Researcher: The target is a bacterial polymerase beta nucleotidyltransferase domain-containing protein.

Target sequence: MASIDDRERIEEIVKAFGKLIKEKIRVRHLYLYGSYAKGTHSPESDIDVAVVADNFSGDPIEDTMLLMKLRRKIDYRIEPHPFKTEEFNLSNPLAKEIITTGKEIY

Starting minibinder: MDFDFSSKSPKELYEAVLSLMKETAEEVEKSSSKSFNRFFKAMLKFVEKKGPENIPKEVLILMLEEIIIFVERIRKKRQ

Backbone model:
């Protein structure tokens, strides 16, 4: 079972990642999701982070690679997923899962 | 971890990405990271669809670096 200390530490890591991203692009929302948000994680689990922003290039691979470059300055377990703001709503199945089961950090 | 791919041409980097993906695909698939597995497959499809002339050199370098970082991470866990 996940401890409160593990959750709080992971949230601080995600906050640090968000701060770094905001130096480069305008972030609207930052969500922790996946096993860390659900409390089902192990020490080896990815830290799944949704990054919602207006200014992504629109190429999801290039946008993800940008975020991957930035996460290496914070924690290599971070697995970022970019969303353009208009994609991040309940009509998008992945976004719906993140909104309903994840935790908004910003 | 420091990488120096800057002296490589875009074509050399493109071929290096494909070669590295081929060499590491089984190890990535057997890893516990569903997120990286999905991203790895998407990277391969993207690289093959675009070709070397349509991918910025910096993106190819980042792909090489991220695959190496991930593989080294999973190998360290298994030690």
């Amino acid at each position: 079972m996940a401890s409160i200390d593990d959750r709080e530490r992971i949230e601080e890591i995600v906050k640090a990642f968000g701060k770094l991203i905001k130096e480069k692009i305008r972030v609207r929302h930052l969500y922790l999701y996946g096993s860390y948000a659900k409390g089902t994680h192990s020490p080896e689990s990815d830290i799944d982070v949704a990054v919602v922003a207006d200014n992504f290039s629109g190429d999801p691979i290039e946008d993800t690679m940008l975020l991957m470059k930035l996460r290496r300055k914070i924690d290599y377990r971070i697995e970022p997923h970019p969303f353009k703001t208009e994609e991040f709503n309940l009509s998008n199945p992945l976004a719906k899962e993140i909104i309903t089961t994840g935790k908004e950090i910003y | 971890m420091d990488f120096d791919f800057s002296s490589k041409s875009p074509k050399e980097l493109y071929e290096a990405v494909l070669s590295l993906m081929k060499e590491t695909a089984e190890e990535v698939e057997k890893s516990s990271s569903k997120s990286f597995n999905r991203f790895f497959k998407a990277m391969l499809k993207f690289v093959e669809k675009k070709g070397p002339e349509n991918i910025p050199k910096e993106v190819l370098i980042l792909m090489l670096e991220e695959i190496i970082i991930f593989v080294e991470r999973i190998r360290k866990k298994r030690q």

Modeller: Every structure and binding outcome here comes from computation, not experiment.

Researcher: What do F46Y and V59L do? Binder F46 rests against target D59 and I61, while V59 grazes target E62 and M65.

Modeller: Computed binding goes up, and this becomes the template, the best design so far. Y46 keeps only the I61 contact, while L59 packs against target I61 and M65. Leucine's extra reach probably suits this hydrophobic patch, though either substitution could be responsible.

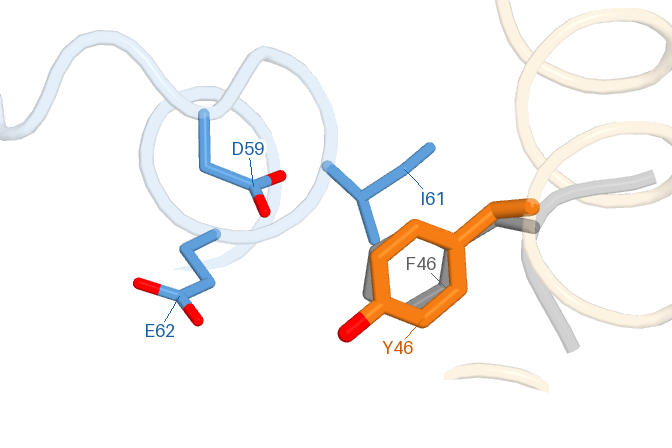
F46Y, with the old side chain gray, the new one orange, and target D59, I61 and E62 blue. Dashes in these pictures mark polar contacts in a single prediction; a bond that most other predictions lack is treated as absent in the text.

Researcher: And R38F with R73F? Binder R38 skims the target; R73 forms salt bridges with target D46 and E79 and hydrogen-bonds to Y76's backbone.

Modeller: The pair underperforms in silico, so the template stays. F38 has no lasting contact, and F73 only leans on target Y76. Losing the positive charge beside two target acids is the likely cost.

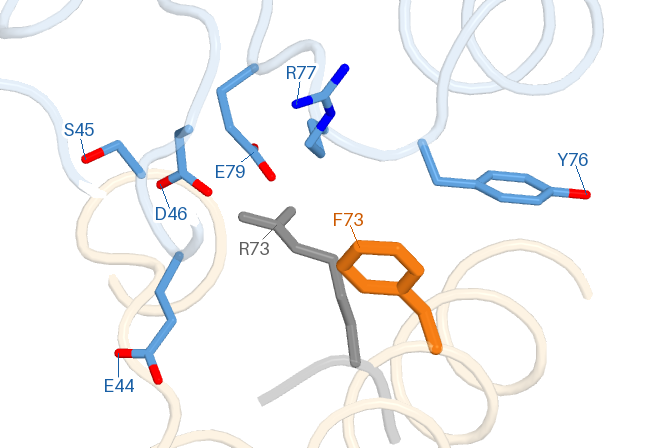
R73F beside target E44, D46, Y76, R77 and E79.

Researcher: What about N54G and P56S, in a binder loop without steady target contact?

Modeller: The predicted effect is positive, and both join the template. Neither engages the target, but binder Y46 gains packing and a hydrogen bond with target D59. A more flexible loop may let the neighboring helix settle differently.

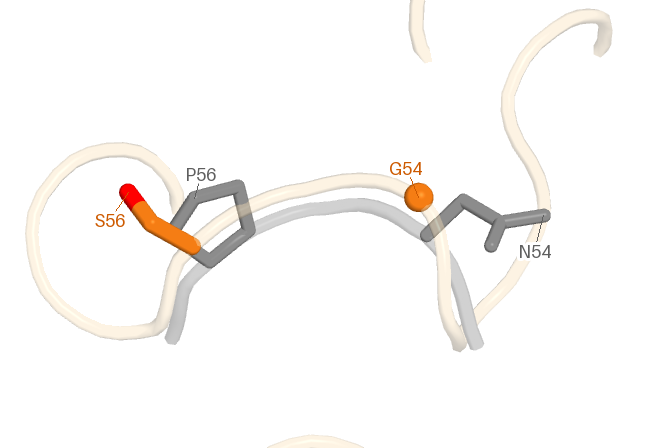
N54G and P56S, with no target residue near enough to draw.

Researcher: How do F39Y and E65Q fare? Binder F39 covers target I61, T64, M65 and M68, and E65 pairs with target R72.

Modeller: They are disfavored by the calculation and dropped. Y39 keeps the same partners, Q65 replaces the salt bridge with a hydrogen bond, and binder M63 and I69 each lose some packing. The missing charge, or a hydroxyl on a mostly nonpolar surface, could explain it.

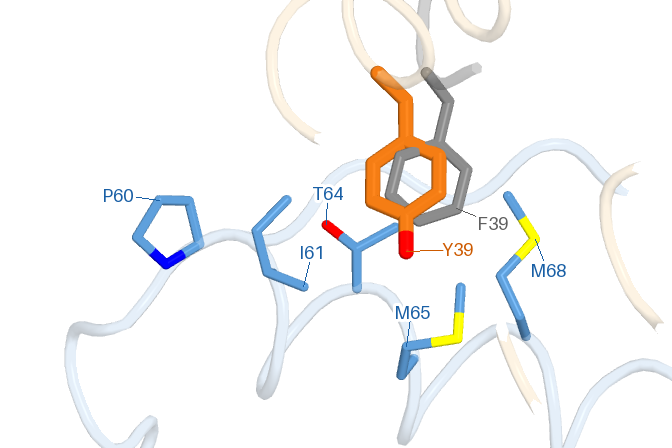
F39Y against target I61, T64, M65 and M68.

Researcher: Next come Y46I and L62E. Binder Y46 touches target D59 and I61; L62 lies against target M65 and K69.

Modeller: Computed binding goes down sharply, and neither is kept. I46 loses D59. Although E62 gains a salt bridge to target K69, binder L59 and M63 lose their packing on target M65. The new ion pair apparently cannot offset the disruption.

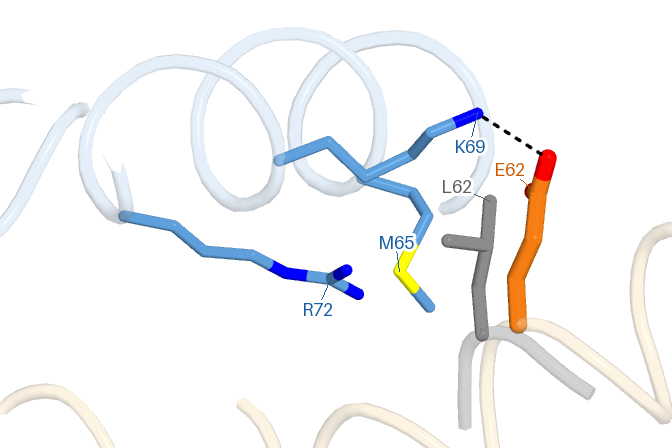
L62E near target M65, K69 and R72.

Researcher: What if that same leucine takes L62M, alongside R73K at the arginine bridging target D46 and E79?

Modeller: The result is inferior by the score, leaving the template in place. M62 retains leucine's partners, but K73 keeps only the hydrogen bond to target Y76's backbone. Charge alone may be insufficient without arginine's reach and broad hydrogen-bonding tip.

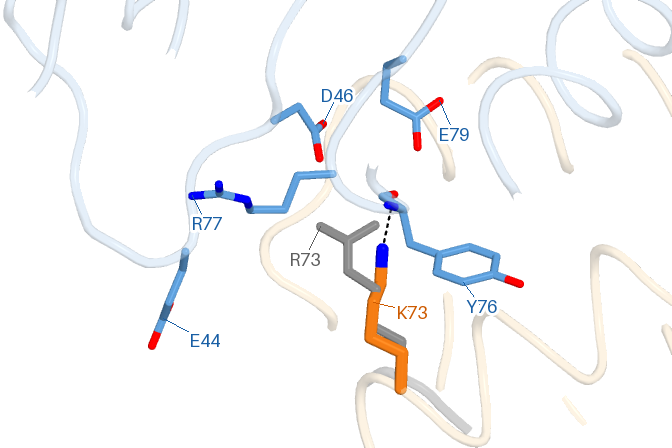
R73K among target E44, D46, Y76, R77 and E79.

Researcher: And L59V with L62F? Both binder leucines meet target M65, with L59 also on I61 and L62 on K69.

Modeller: The predicted effect is negative, so both leucines stay. V59 loses target I61, while F62 adds target M68. Binder F39 parts from target M65, and Y46 from target D59. Shortening one side chain while enlarging another plausibly upsets the fit.

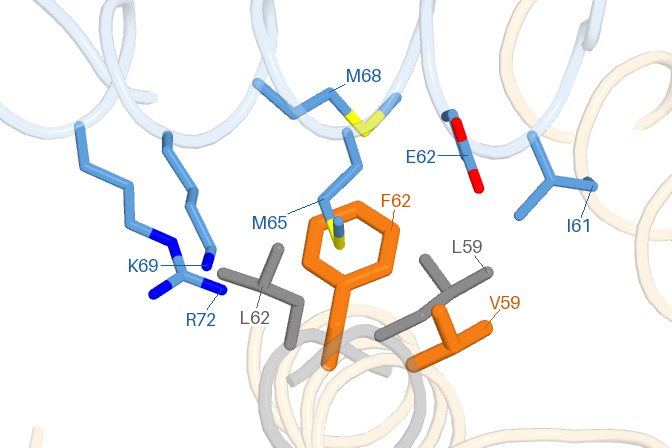
L62F and L59V facing target I61, M65, M68 and K69.

Researcher: What happens with F36K and K77H? Binder F36 brushes target M68 and E79; K77 rests on target E44 and hydrogen-bonds to its backbone.

Modeller: Computed binding is about level, and the template stands. K36 gains a salt bridge to target D46, but H77 loses the backbone bond, and binder S33 and S35 lose hydrogen bonds to target D46 and D48. Gains and losses may cancel.

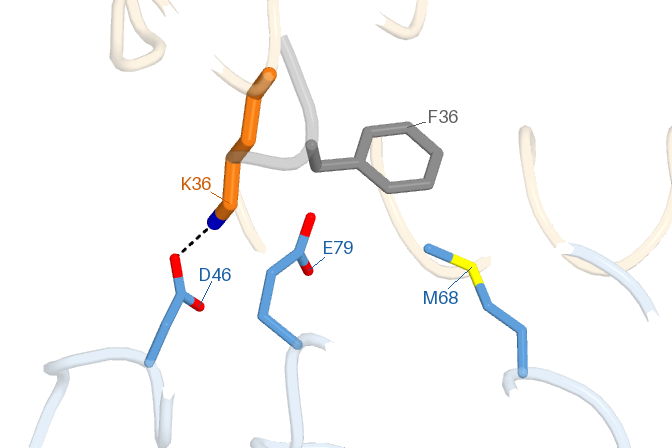
F36K beside target D46, M68 and E79.

Researcher: How about K8M and F39L? Binder K8 is in a loop off the interface, while F39 spans the target's hydrophobic patch.

Modeller: This round outperforms the template in silico and replaces it. M8 makes no steady contact. L39 holds target T64, M65 and M68 but releases I61, and binder L59 gains target E62. Leucine may fit more comfortably, though some packing on target M65 is lost elsewhere and neither substitution is isolated.

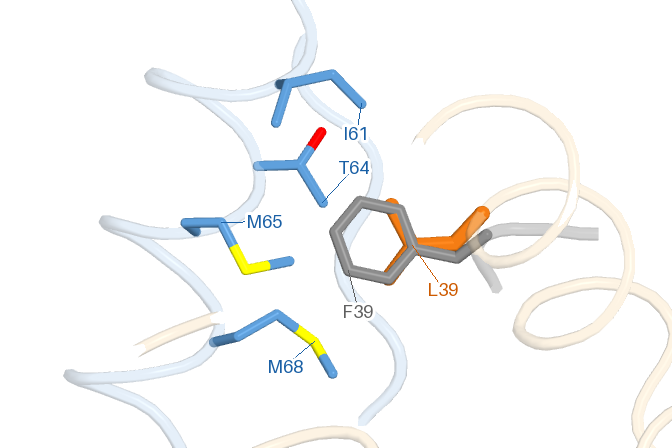
F39L against target I61, T64, M65 and M68.

Researcher: And S32N with A42D? Binder S32 has no stable partner, and A42 just reaches target I61.

Modeller: The predicted effect is neutral, so neither carries forward. N32 stays unengaged and D42 still only grazes I61, suggesting tolerant positions at the rim.

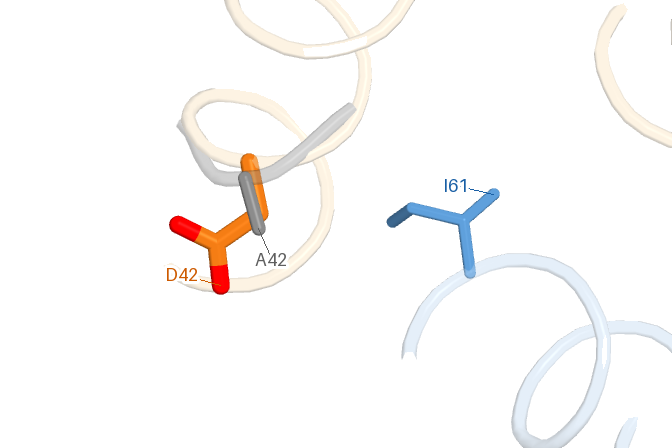
A42D near target I61.

Researcher: What of E66S and R73Q? Binder E66 touches target M68 and forms salt bridges with R71 and R72; binder R73 pairs with target D46.

Modeller: The calculation disfavors them, and the template holds. Both new residues make only glancing contact, and binder F36 and L39 lose target M68. Removing complementary charges probably outweighs a new salt bridge from binder E58 to target K69.

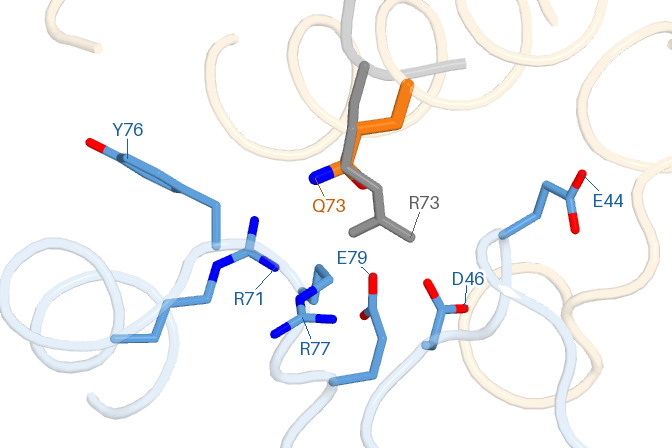
R73Q among target D46, R71, Y76, R77 and E79.

Researcher: Suppose A42D, at the edge of target I61, comes with I67T, at a binder helix position lacking steady target contact?

Modeller: Computed binding hardly moves, and both are left out. The contacts stay as they were, again suggesting that position 42 tolerates a charge.

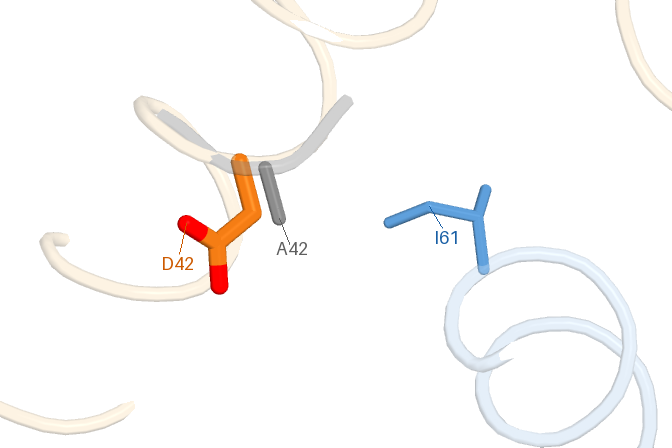
A42D alongside target I61.

Researcher: And I67T with E72N? Neither original binder residue engages the target.

Modeller: They roughly tie with the template, which stays. Both new residues remain unengaged, probably explaining the tie. Binder R73 moves its backbone hydrogen bond from target Y76 to E44, and L39 loses target M68, without evident net cost.

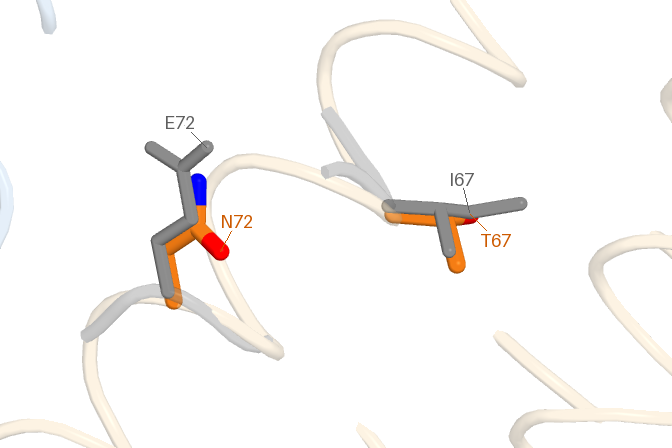
I67T and E72N, with no target residue within drawing range.

Researcher: What about S7K in a binder loop and E23D in its first helix, both off the interface?

Modeller: The calculation shows no clear preference, so neither is adopted. Neither finds a target partner. Binder L39 again loses target M68, hinting that this contact alone matters little.

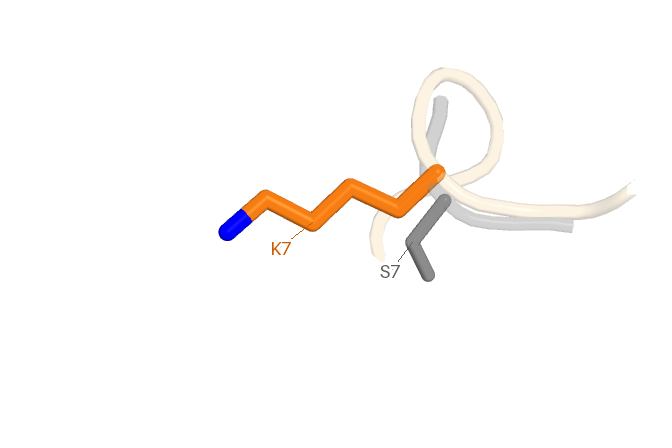
S7K, with no target residue close enough to show.

Researcher: How do R38Q and E58K compare? Binder R38 lightly touches target Y33, and E58 has no persistent partner.

Modeller: They perform much like the template in silico, and it is retained. Neither new residue holds a contact, so these charges seem to contribute little.

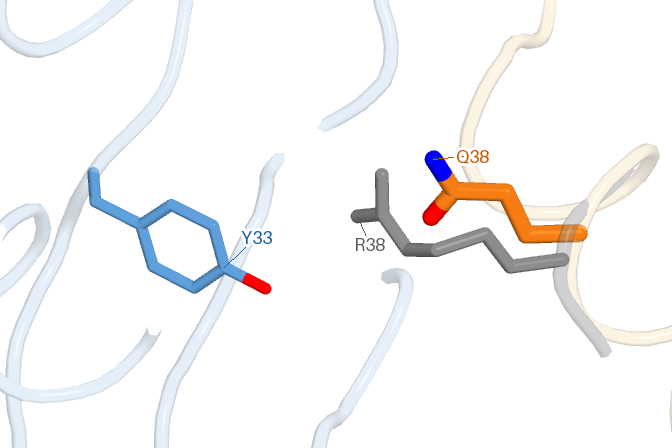
R38Q near target Y33.

Researcher: And L39T with Y46I? Binder L39 sits on target T64, M65 and M68; Y46 meets target I61 and hydrogen-bonds to D59.

Modeller: The pair is far inferior by the score and is discarded. Both smaller residues merely skim the target. Binder A42 picks up target I61, and K50 pairs with target D59, but these apparently cannot replace the lost packing and hydrogen bond.

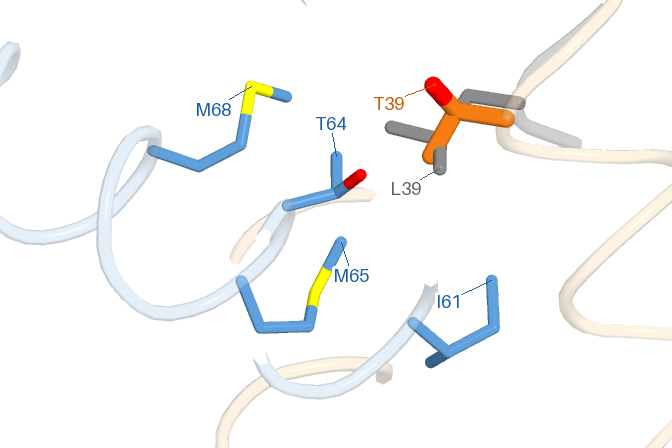
L39T facing target I61, T64, M65 and M68.

Researcher: Which design comes out best?

Modeller: The one carrying K8M, F39L, F46Y, N54G, P56S and V59L. Its computed binding is far better than the starting design's, and its interface is confidently predicted.

Final sequence: MDFDFSSMSPKELYEAVLSLMKETAEEVEKSSSKSFNRLFKAMLKYVEKKGPEGISKELLILMLEEIIIFVERIRKKRQ

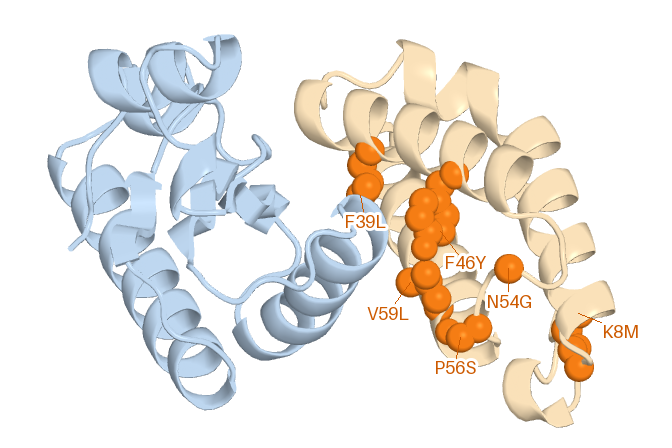
The final complex, with the target pale blue, the binder pale orange, and side chains changed from the start as orange spheres.

Researcher: What does this target want from a binder?

Modeller: The predictions favor hydrophobic cover over the target helix bearing I61, M65 and M68, supplied by binder leucines at 39, 59 and 62, with Y46 hydrogen-bonding to target D59. Beside that patch, they favor complementary charges: binder E65 and E66 against target R72, E66 also against R71, and binder R73 against target D46. Binder S33, S35 and K77 add hydrogen bonds, while F36 and I69 add packing.

Substitutions come in pairs here, so individual preferences remain inferences. The strongest warning is isoleucine at 46, present in both large predicted losses. The calculations also argue against threonine or tyrosine at 39, valine at 59, replacing L62, neutralizing E65 or E66, and exchanging R73, even for lysine.